Tuning a minibinder against a site-specific integrase

Our target is a site-specific integrase from Actinomycetes, possibly just one domain of it: MVSGEEEQRDLAALVVPAAGALVTTDDRWEPYRLVDREGAAVEGVASFFRELQAAGRSRATVRSYGLDLLRWFRFLWAIEVCWDRATRVEARDFCRWLLIAG

We start from this 86-residue minibinder: MKKYLIEFLKELKKSFKAGSPIFKPIFEFQFEQALKKLKDSGDKEEAKELYKLAKEYVRKQYDSDDEDYKEFDEFFEEIYEKIFEQ

Here is the predicted structure of the unmutated complex.
């Protein structure tokens, strides 16, 4: 009955599986692809990577961004929150979780 | 939609200033994709408002000659052109 805003996640007990991956591809214009636990491309990430490359960002930067996004999405998948519904609560919990798992 | 991102940004400020670079890519992804969704759903005025609030918020966090600010500033200019002018 009580809304979820009154409950805090038990981050010390949270298990975040190593689902999904940042995979390399044979396409020089798409060197990296972020995939979920079913192997499907994560919504919006391919477009985001193309924009980084179009803006002149290096492949190393795209890879680094991809690894950071993989950690973020793994967290979101574990707490079952869609990226476009993440709020201050999810950002706070992610930051706290990083300190615990760290 | 804009509430989610602005609230998200407030928390990221605390973490980003604590020195973790992981939050810049997360912010950039969340921001770009949120603007695209708002524009694609026909909420262009909300997308423009979100853009202005986010840019103002980031500008207040950095000195103008900070390298991180310069990268955010370039990102904001590119996003504006991509989302609203083309």
């Amino acid at each position: 009955m009580v809304s979820g805003e009154e409950e805090q996640r038990d981050l010390a007990a949270l298990v975040v599986p190593a689902a999904g991956a940042l995979v390399t591809t044979d396409d020089r214009w798409e060197p990296y692809r972020l995939v979920d636990r079913e192997g499907a491309a994560v919504e919006g990430v391919a477009s985001f990577f193309r924009e980084l490359q179009a803006a002149g960002r290096s492949r190393a930067t795209v890879r680094s961004y991809g690894l950071d996004l993989l950690r973020w999405f793994r967290f979101l998948w574990a707490i079952e929150v869609c990226w476009d519904r993440a709020t201050r609560v999810e950002a706070r919990d992610f930051c706290r979780w990083l300190l615990i798992a760290g | 939609m804009k509430k989610y991102l602005i609230e998200f940004l407030k928390e990221l400020k605390k973490s980003f200033k604590a020195g973790s670079p992981i939050f810049k890519p997360i912010f950039e992804f969340q921001f770009e994709q949120a603007l695209k969704k708002l524009k694609d759903s026909g909420d262009k005025e909300e997308a423009k408002e979100l853009y202005k609030l986010a840019k103002e918020y980031v500008r207040k966090q950095y000195d103008s000659d900070d390298e991180d600010y310069k990268e955010f500033d370039e990102f904001f200019e590119e996003i504006y052109e991509k989302i609203f002018e083309q």

The site is mostly helical. The target offers a nonpolar surface that includes Phe48, Leu69, Trp72, Trp83 and Phe94, alongside charged residues such as Glu51, Arg57 and Asp68. The binder meets it chiefly with helix 2 (positions 21 to 37 here), joined by helix 1 (4 to 18) and helix 4 (71 to 82). Every structure and outcome we discuss is computed, and none is measured in a laboratory. Each variant adds binder mutations to the parent sequence, meaning the best design so far.

Does Phe8Tyr+Ile22Leu+Lys24Asn compromise binding relative to the parent sequence? Yes, predicted binding weakens. Binder Phe8 rests against target Trp72, Thr87 and Ala91, whereas tyrosine only grazes Thr87. Binder positions 22 to 24 also let go of the target, including Phe23, which is not mutated. Lost nonpolar packing is a plausible cause, though we cannot blame any one mutation.

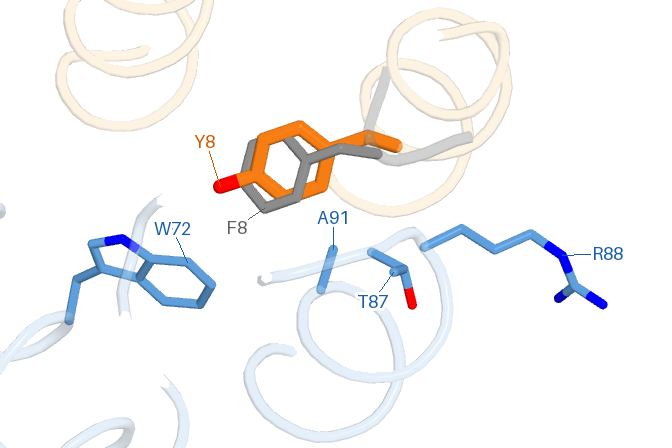
Phe8Tyr is shown by target Trp72, Thr87 and Ala91, with the old side chain gray, the new one orange and target residues blue. Only one of the repeated predictions is pictured each time, with dashes for its possible hydrogen bonds; some don't hold up in repeat predictions, and the text doesn't count them.

Is Phe23Trp+Ala34Leu a tighter or a looser binder than the parent sequence? Neither, as modelled affinity is about the same. Tryptophan gives up the contacts that binder Phe23 makes with target Phe94, Cys95 and Leu98, while the new leucine reaches target Trp83 and Asp84. Loss and gain may cancel, and we keep the parent.

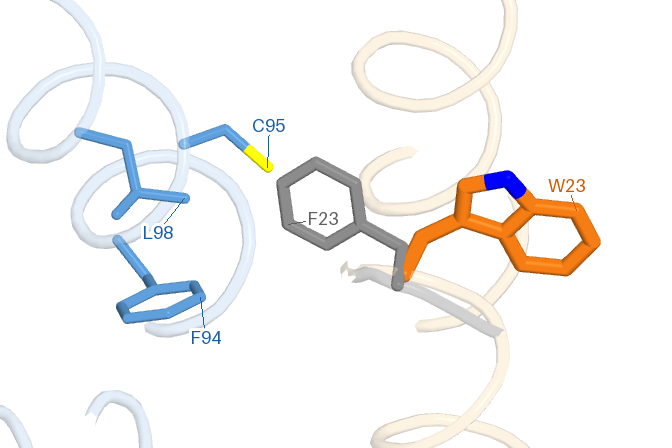
Phe23Trp is shown by target Phe94, Cys95 and Leu98.

Is it true that Phe23Ala+Glu28Thr+Phe29Val binds about as well as the parent sequence? No, it is predicted to bind far worse. Binder Phe29 sits among target Gly44, Val45, Phe48, Leu69, Phe73 and Trp83, and the smaller valine misses Gly44, Phe73 and Trp83. Threonine drops the hydrogen bond to target Tyr65, and alanine finds no lasting partner. These shorter side chains probably leave the site underfilled.

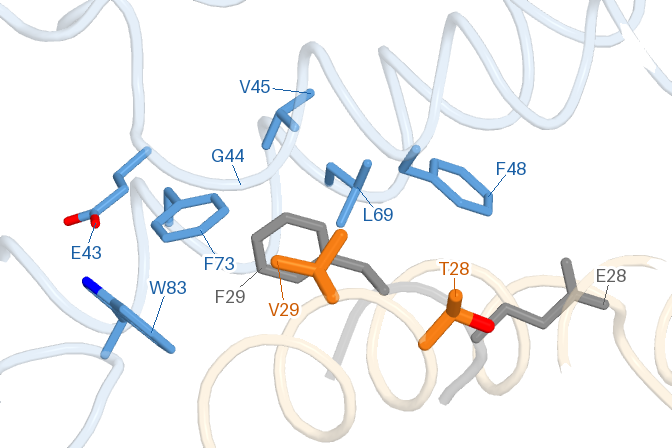
Phe29Val+Glu28Thr is shown by target Phe48, Leu69, Phe73 and Trp83.

Does Tyr4Glu+Ile22Leu weaken binding? No, in the prediction it matches the parent sequence, which we keep. Binder position 4 releases target Arg85 and Thr87, and position 22 trades target Arg71 and Phe94 for Leu98. Binder Phe23 disengages too, but its neighbor Phe16 settles against target Phe94 and Cys95, perhaps compensating.

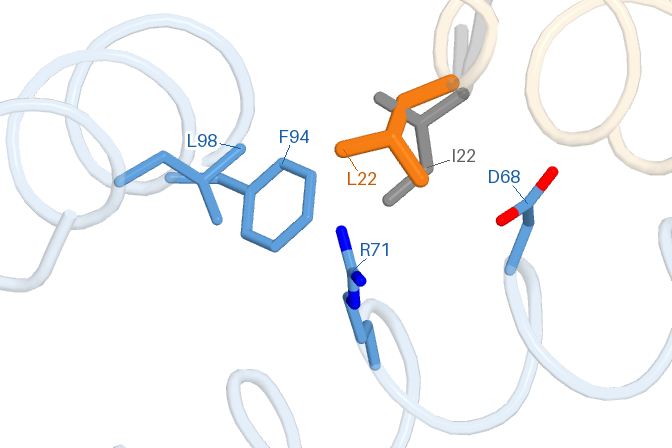
Ile22Leu is shown by target Asp68, Arg71, Phe94 and Leu98.

Does Lys14Arg+Glu28Arg bind more tightly or more loosely? Neither, by computation, so the parent stands. Binder position 14 no longer holds a positive charge near target Arg88. Binder Arg28, however, brings one near target Arg57, while keeping target Phe48 and exchanging Tyr65 for Leu52. One repulsion may simply replace another.

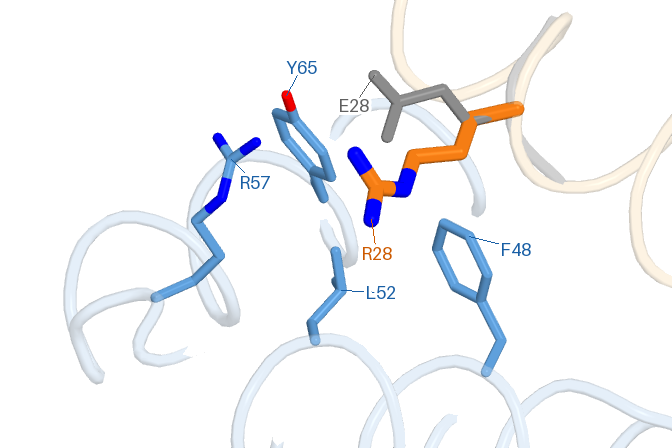
Glu28Arg is shown by target Phe48, Leu52, Arg57 and Tyr65.

Phe8Leu+Glu28Met+Gln30Val and the parent sequence bind about equally: true or false? False, the variant is predicted to bind better, and it becomes our parent sequence. Leucine gives up the ring's packing and just brushes target Ala91. Methionine and valine stay against target Phe48 and Trp83 respectively, shedding their predecessors' hydrogen bonds. Meanwhile, binder Lys24 gains a hydrogen bond to target Tyr65, and binder Glu32 to target Ser47. Nonpolar side chains may suit the target's rings better, but no mutation earns the credit alone.

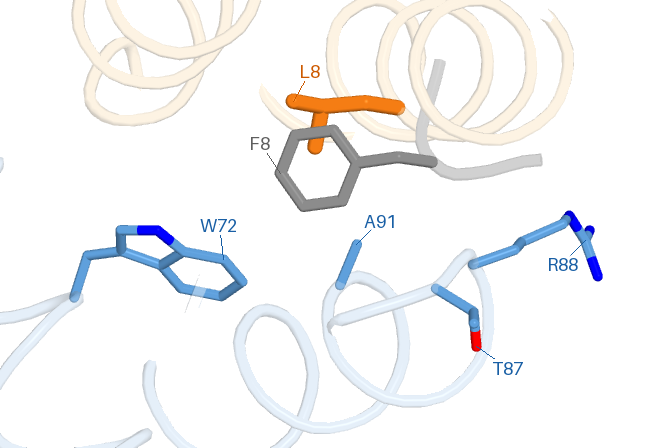
Phe8Leu is shown by target Trp72, Thr87 and Ala91.

Does Ile22Leu+Met28Asn compromise binding relative to this new parent? Yes, predicted binding falls sharply. Leucine exchanges target Phe94 for Leu98. Asparagine still touches target Phe48, but a short polar amide is probably a poorer partner for that ring than methionine. The newly gained hydrogen bonds from binder Lys24 and Glu32 also disappear.

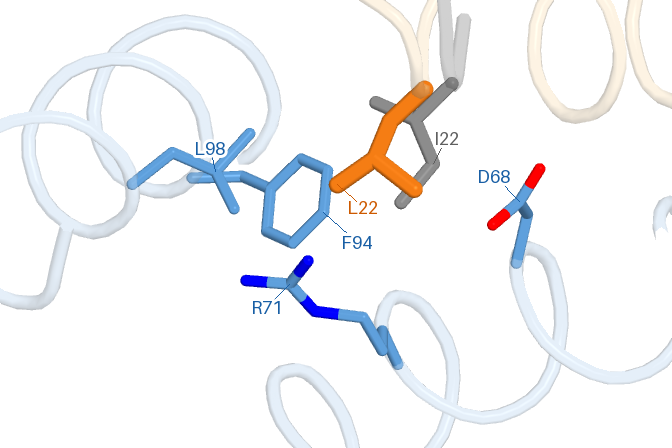
Ile22Leu is shown by target Asp68, Arg71, Phe94 and Leu98.

Is Pro25Ala+Met28Asn tighter or looser than the parent sequence? Looser, as modelled. Alanine keeps proline's contact with target Tyr65 but shifts from Asp68 to Leu69, and asparagine again lies against target Phe48. Binder Phe23 slips off target Phe94 and Cys95. Both variants containing Met28Asn lose ground, which casts suspicion on it without isolating it.

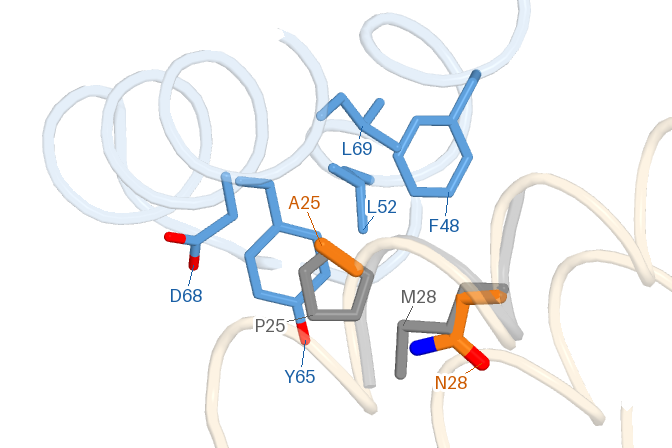
Pro25Ala+Met28Asn is shown by target Phe48, Tyr65, Asp68 and Leu69.

Is it true that Ala18Ile+Ile22Leu+Lys36Arg binds about as well as the parent sequence? Yes, predicted affinity is similar, and we carry nothing forward. Binder position 18 stays off the target, and leucine keeps target Phe94 while swapping Arg71 for Leu98. Arginine retains lysine's hydrogen bond to target Ser47 and adds a salt bridge to target Glu51. An extra charge pair, then, does not guarantee a gain.

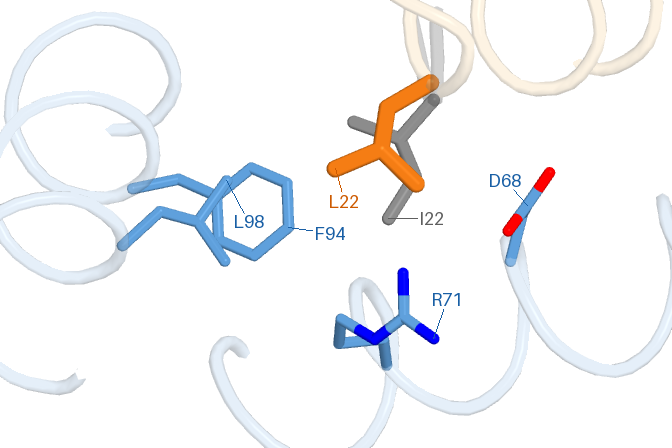
Ile22Leu is shown by target Asp68, Arg71, Phe94 and Leu98.

Does Pro21Lys+Glu32Phe compromise binding? No, predicted binding improves, and this variant becomes the parent sequence. Binder Glu32 hydrogen-bonds to target Ser47 but sits near another negative charge, target Glu51. Phenylalanine removes that repulsion and lays a ring against target Ser47, Phe48 and Glu51. The new lysine only skims target Asp68, so the ring is the likelier explanation, though neither mutation is tested alone.

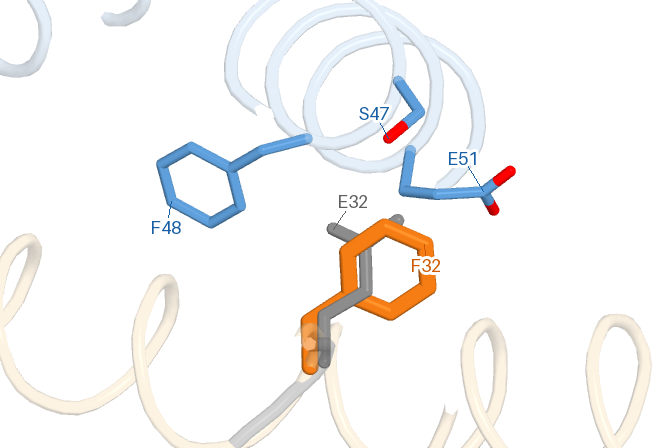
Glu32Phe is shown by target Ser47, Phe48 and Glu51.

Does Ile22Leu+Pro25Ala hold the target more tightly or more loosely than this parent? Far more loosely, by prediction. Leucine lacks isoleucine's contacts with target Arg71 and Leu98, and binder Lys24 and Lys36 lose their hydrogen bonds to the target. Alanine touches target Tyr65 and Asp68 just as proline does, so any contribution from proline may lie in shaping the backbone.

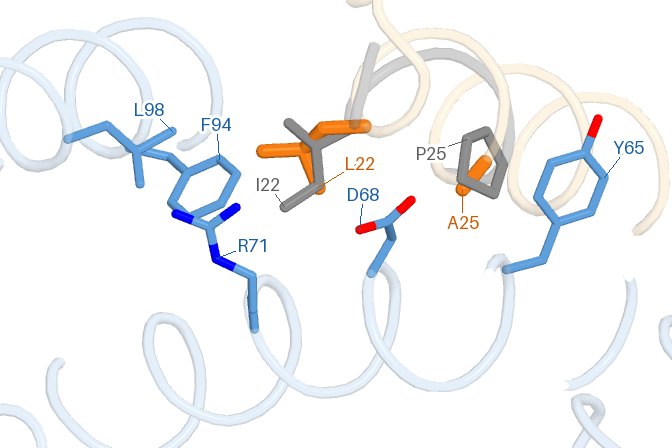
Ile22Leu+Pro25Ala is shown by target Tyr65, Asp68, Arg71, Phe94 and Leu98.

Ala18Ile+Glu78Phe+Lys82His matches the parent sequence: true or false? False, it is expected to bind worse. Binder position 18 remains uninvolved. Phenylalanine keeps target Ala54 and Ala55 but leaves Glu51, and histidine offers target Glu51 a hydrogen bond in place of lysine's salt bridge. Binder Lys37 also loses its salt bridge to target Asp84. These losses may outweigh the relief of separating binder Glu78 from target Glu51.

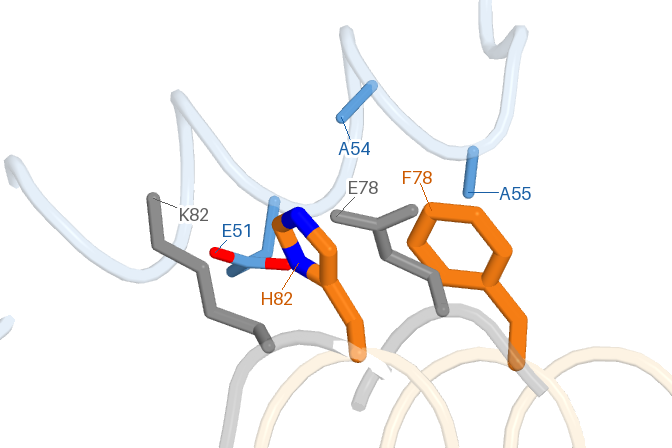
Glu78Phe+Lys82His is shown by target Glu51, Ala54 and Ala55.

Does Glu78Phe+Ile79Val weaken binding? Yes, and the predicted loss is large. Binder Glu78 and Ile79 both lean on target Glu51, and neither replacement does. Binder Met28 also parts from target Tyr65. Helix 4 may be less well seated, although these modest changes do not fully explain so large a drop.

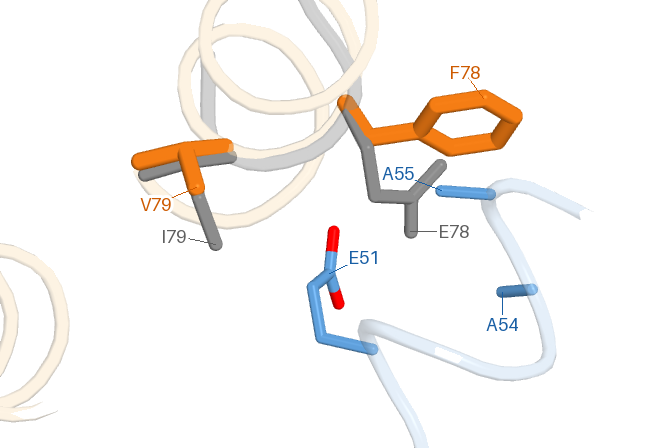
Glu78Phe+Ile79Val is shown by target Glu51, Ala54 and Ala55.

Is Ala18Ile+Pro25Ala a tighter or a looser binder? Looser, as computed. The new alanine keeps target Tyr65 but loses Asp68, while isoleucine stays clear of the target. As in every variant with Pro25Ala, binder Lys24 loses its hydrogen bond to target Tyr65, suggesting that the rigid proline helps position its neighbor.

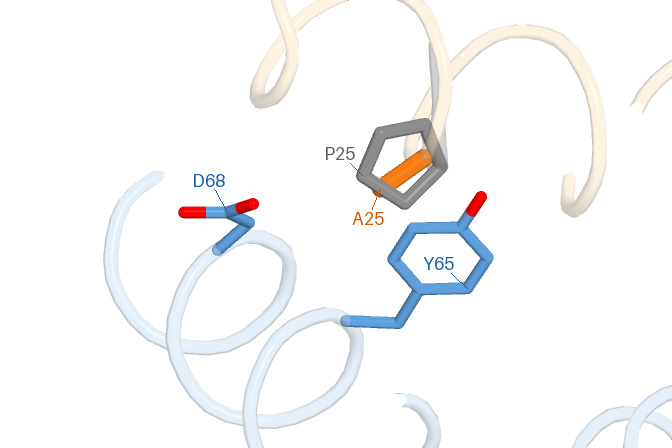
Pro25Ala is shown by target Tyr65 and Asp68.

Is it true that Ile26Ala+Val30Ile+Glu71Gln binds about as well as the parent sequence? No, modelled binding is far worse. Binder Ile26 spans target Trp72 and Phe94, whereas alanine reaches only Trp72, probably leaving a gap. Glutamine stays by target Arg57, adding a backbone hydrogen bond, but gives up glutamate's complementary charge and its hydrogen bond to target Tyr65. Binder position 30 makes only light contact either way.

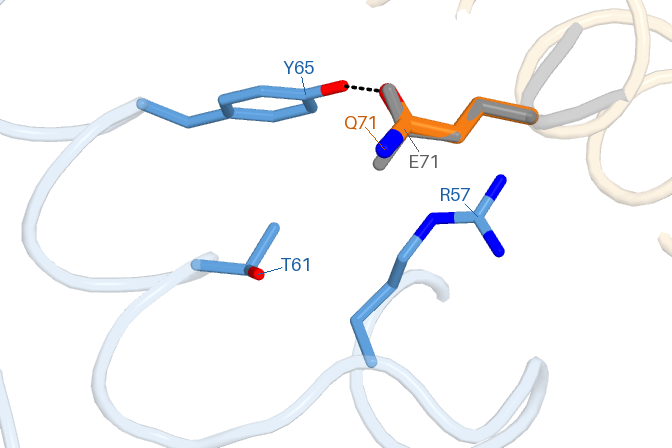
Glu71Gln is shown by target Arg57, Thr61 and Tyr65.

Does Leu8Trp+Phe29Ile compromise binding? Yes, severely, in the prediction. Tryptophan recovers the packing against target Trp72, Thr87 and Ala91 that leucine lacks. Isoleucine, however, misses target Gly44 and Phe73, and binder Gln33 loses its hydrogen bond to the Gly44 backbone. Valine at binder position 29 comes with these losses too, so this pocket appears to need the reach of a ring.

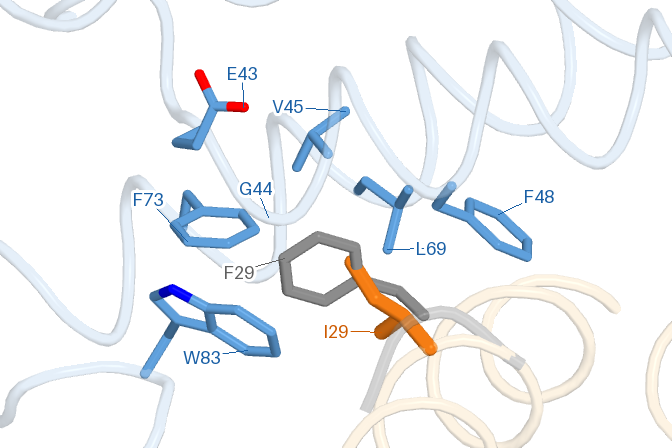
Phe29Ile is shown by target Gly44, Phe48, Leu69, Phe73 and Trp83.

The best design carries Phe8Leu+Pro21Lys+Glu28Met+Gln30Val+Glu32Phe and is predicted to bind far better than the start, with a confidently modelled interface: MKKYLIELLKELKKSFKAGSKIFKPIFMFVFFQALKKLKDSGDKEEAKELYKLAKEYVRKQYDSDDEDYKEFDEFFEEIYEKIFEQ

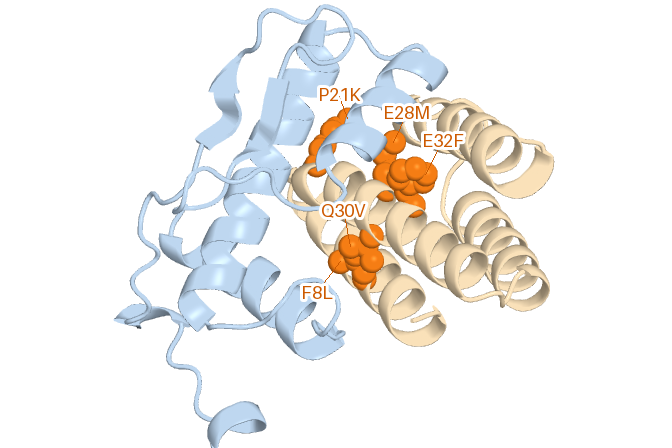
The whole final complex is shown with the target pale blue, the binder pale orange and the side chains that differ from the start as orange spheres.

So what does this target want from a binder? Because the mutations come in groups, our answer is an inference. The predictions favor a largely nonpolar face on helix 2: aromatic Phe29 reaching target Phe73, branched Ile26 across target Trp72 and Phe94, and Met28 and Phe32 against target Phe48. They favor keeping binder Pro25, and show no gain from replacing binder Ile22 with leucine. On helix 4 they favor complementary charges, Glu71 near target Arg57 and Lys82 with target Glu51, supported by packing from binder Glu78 and Ile79. They disfavor smaller side chains at binder positions 26 and 29, short polar ones at 28 and phenylalanine at 78, and suggest that a large ring at position 8 cannot make up for an underfilled pocket at 29.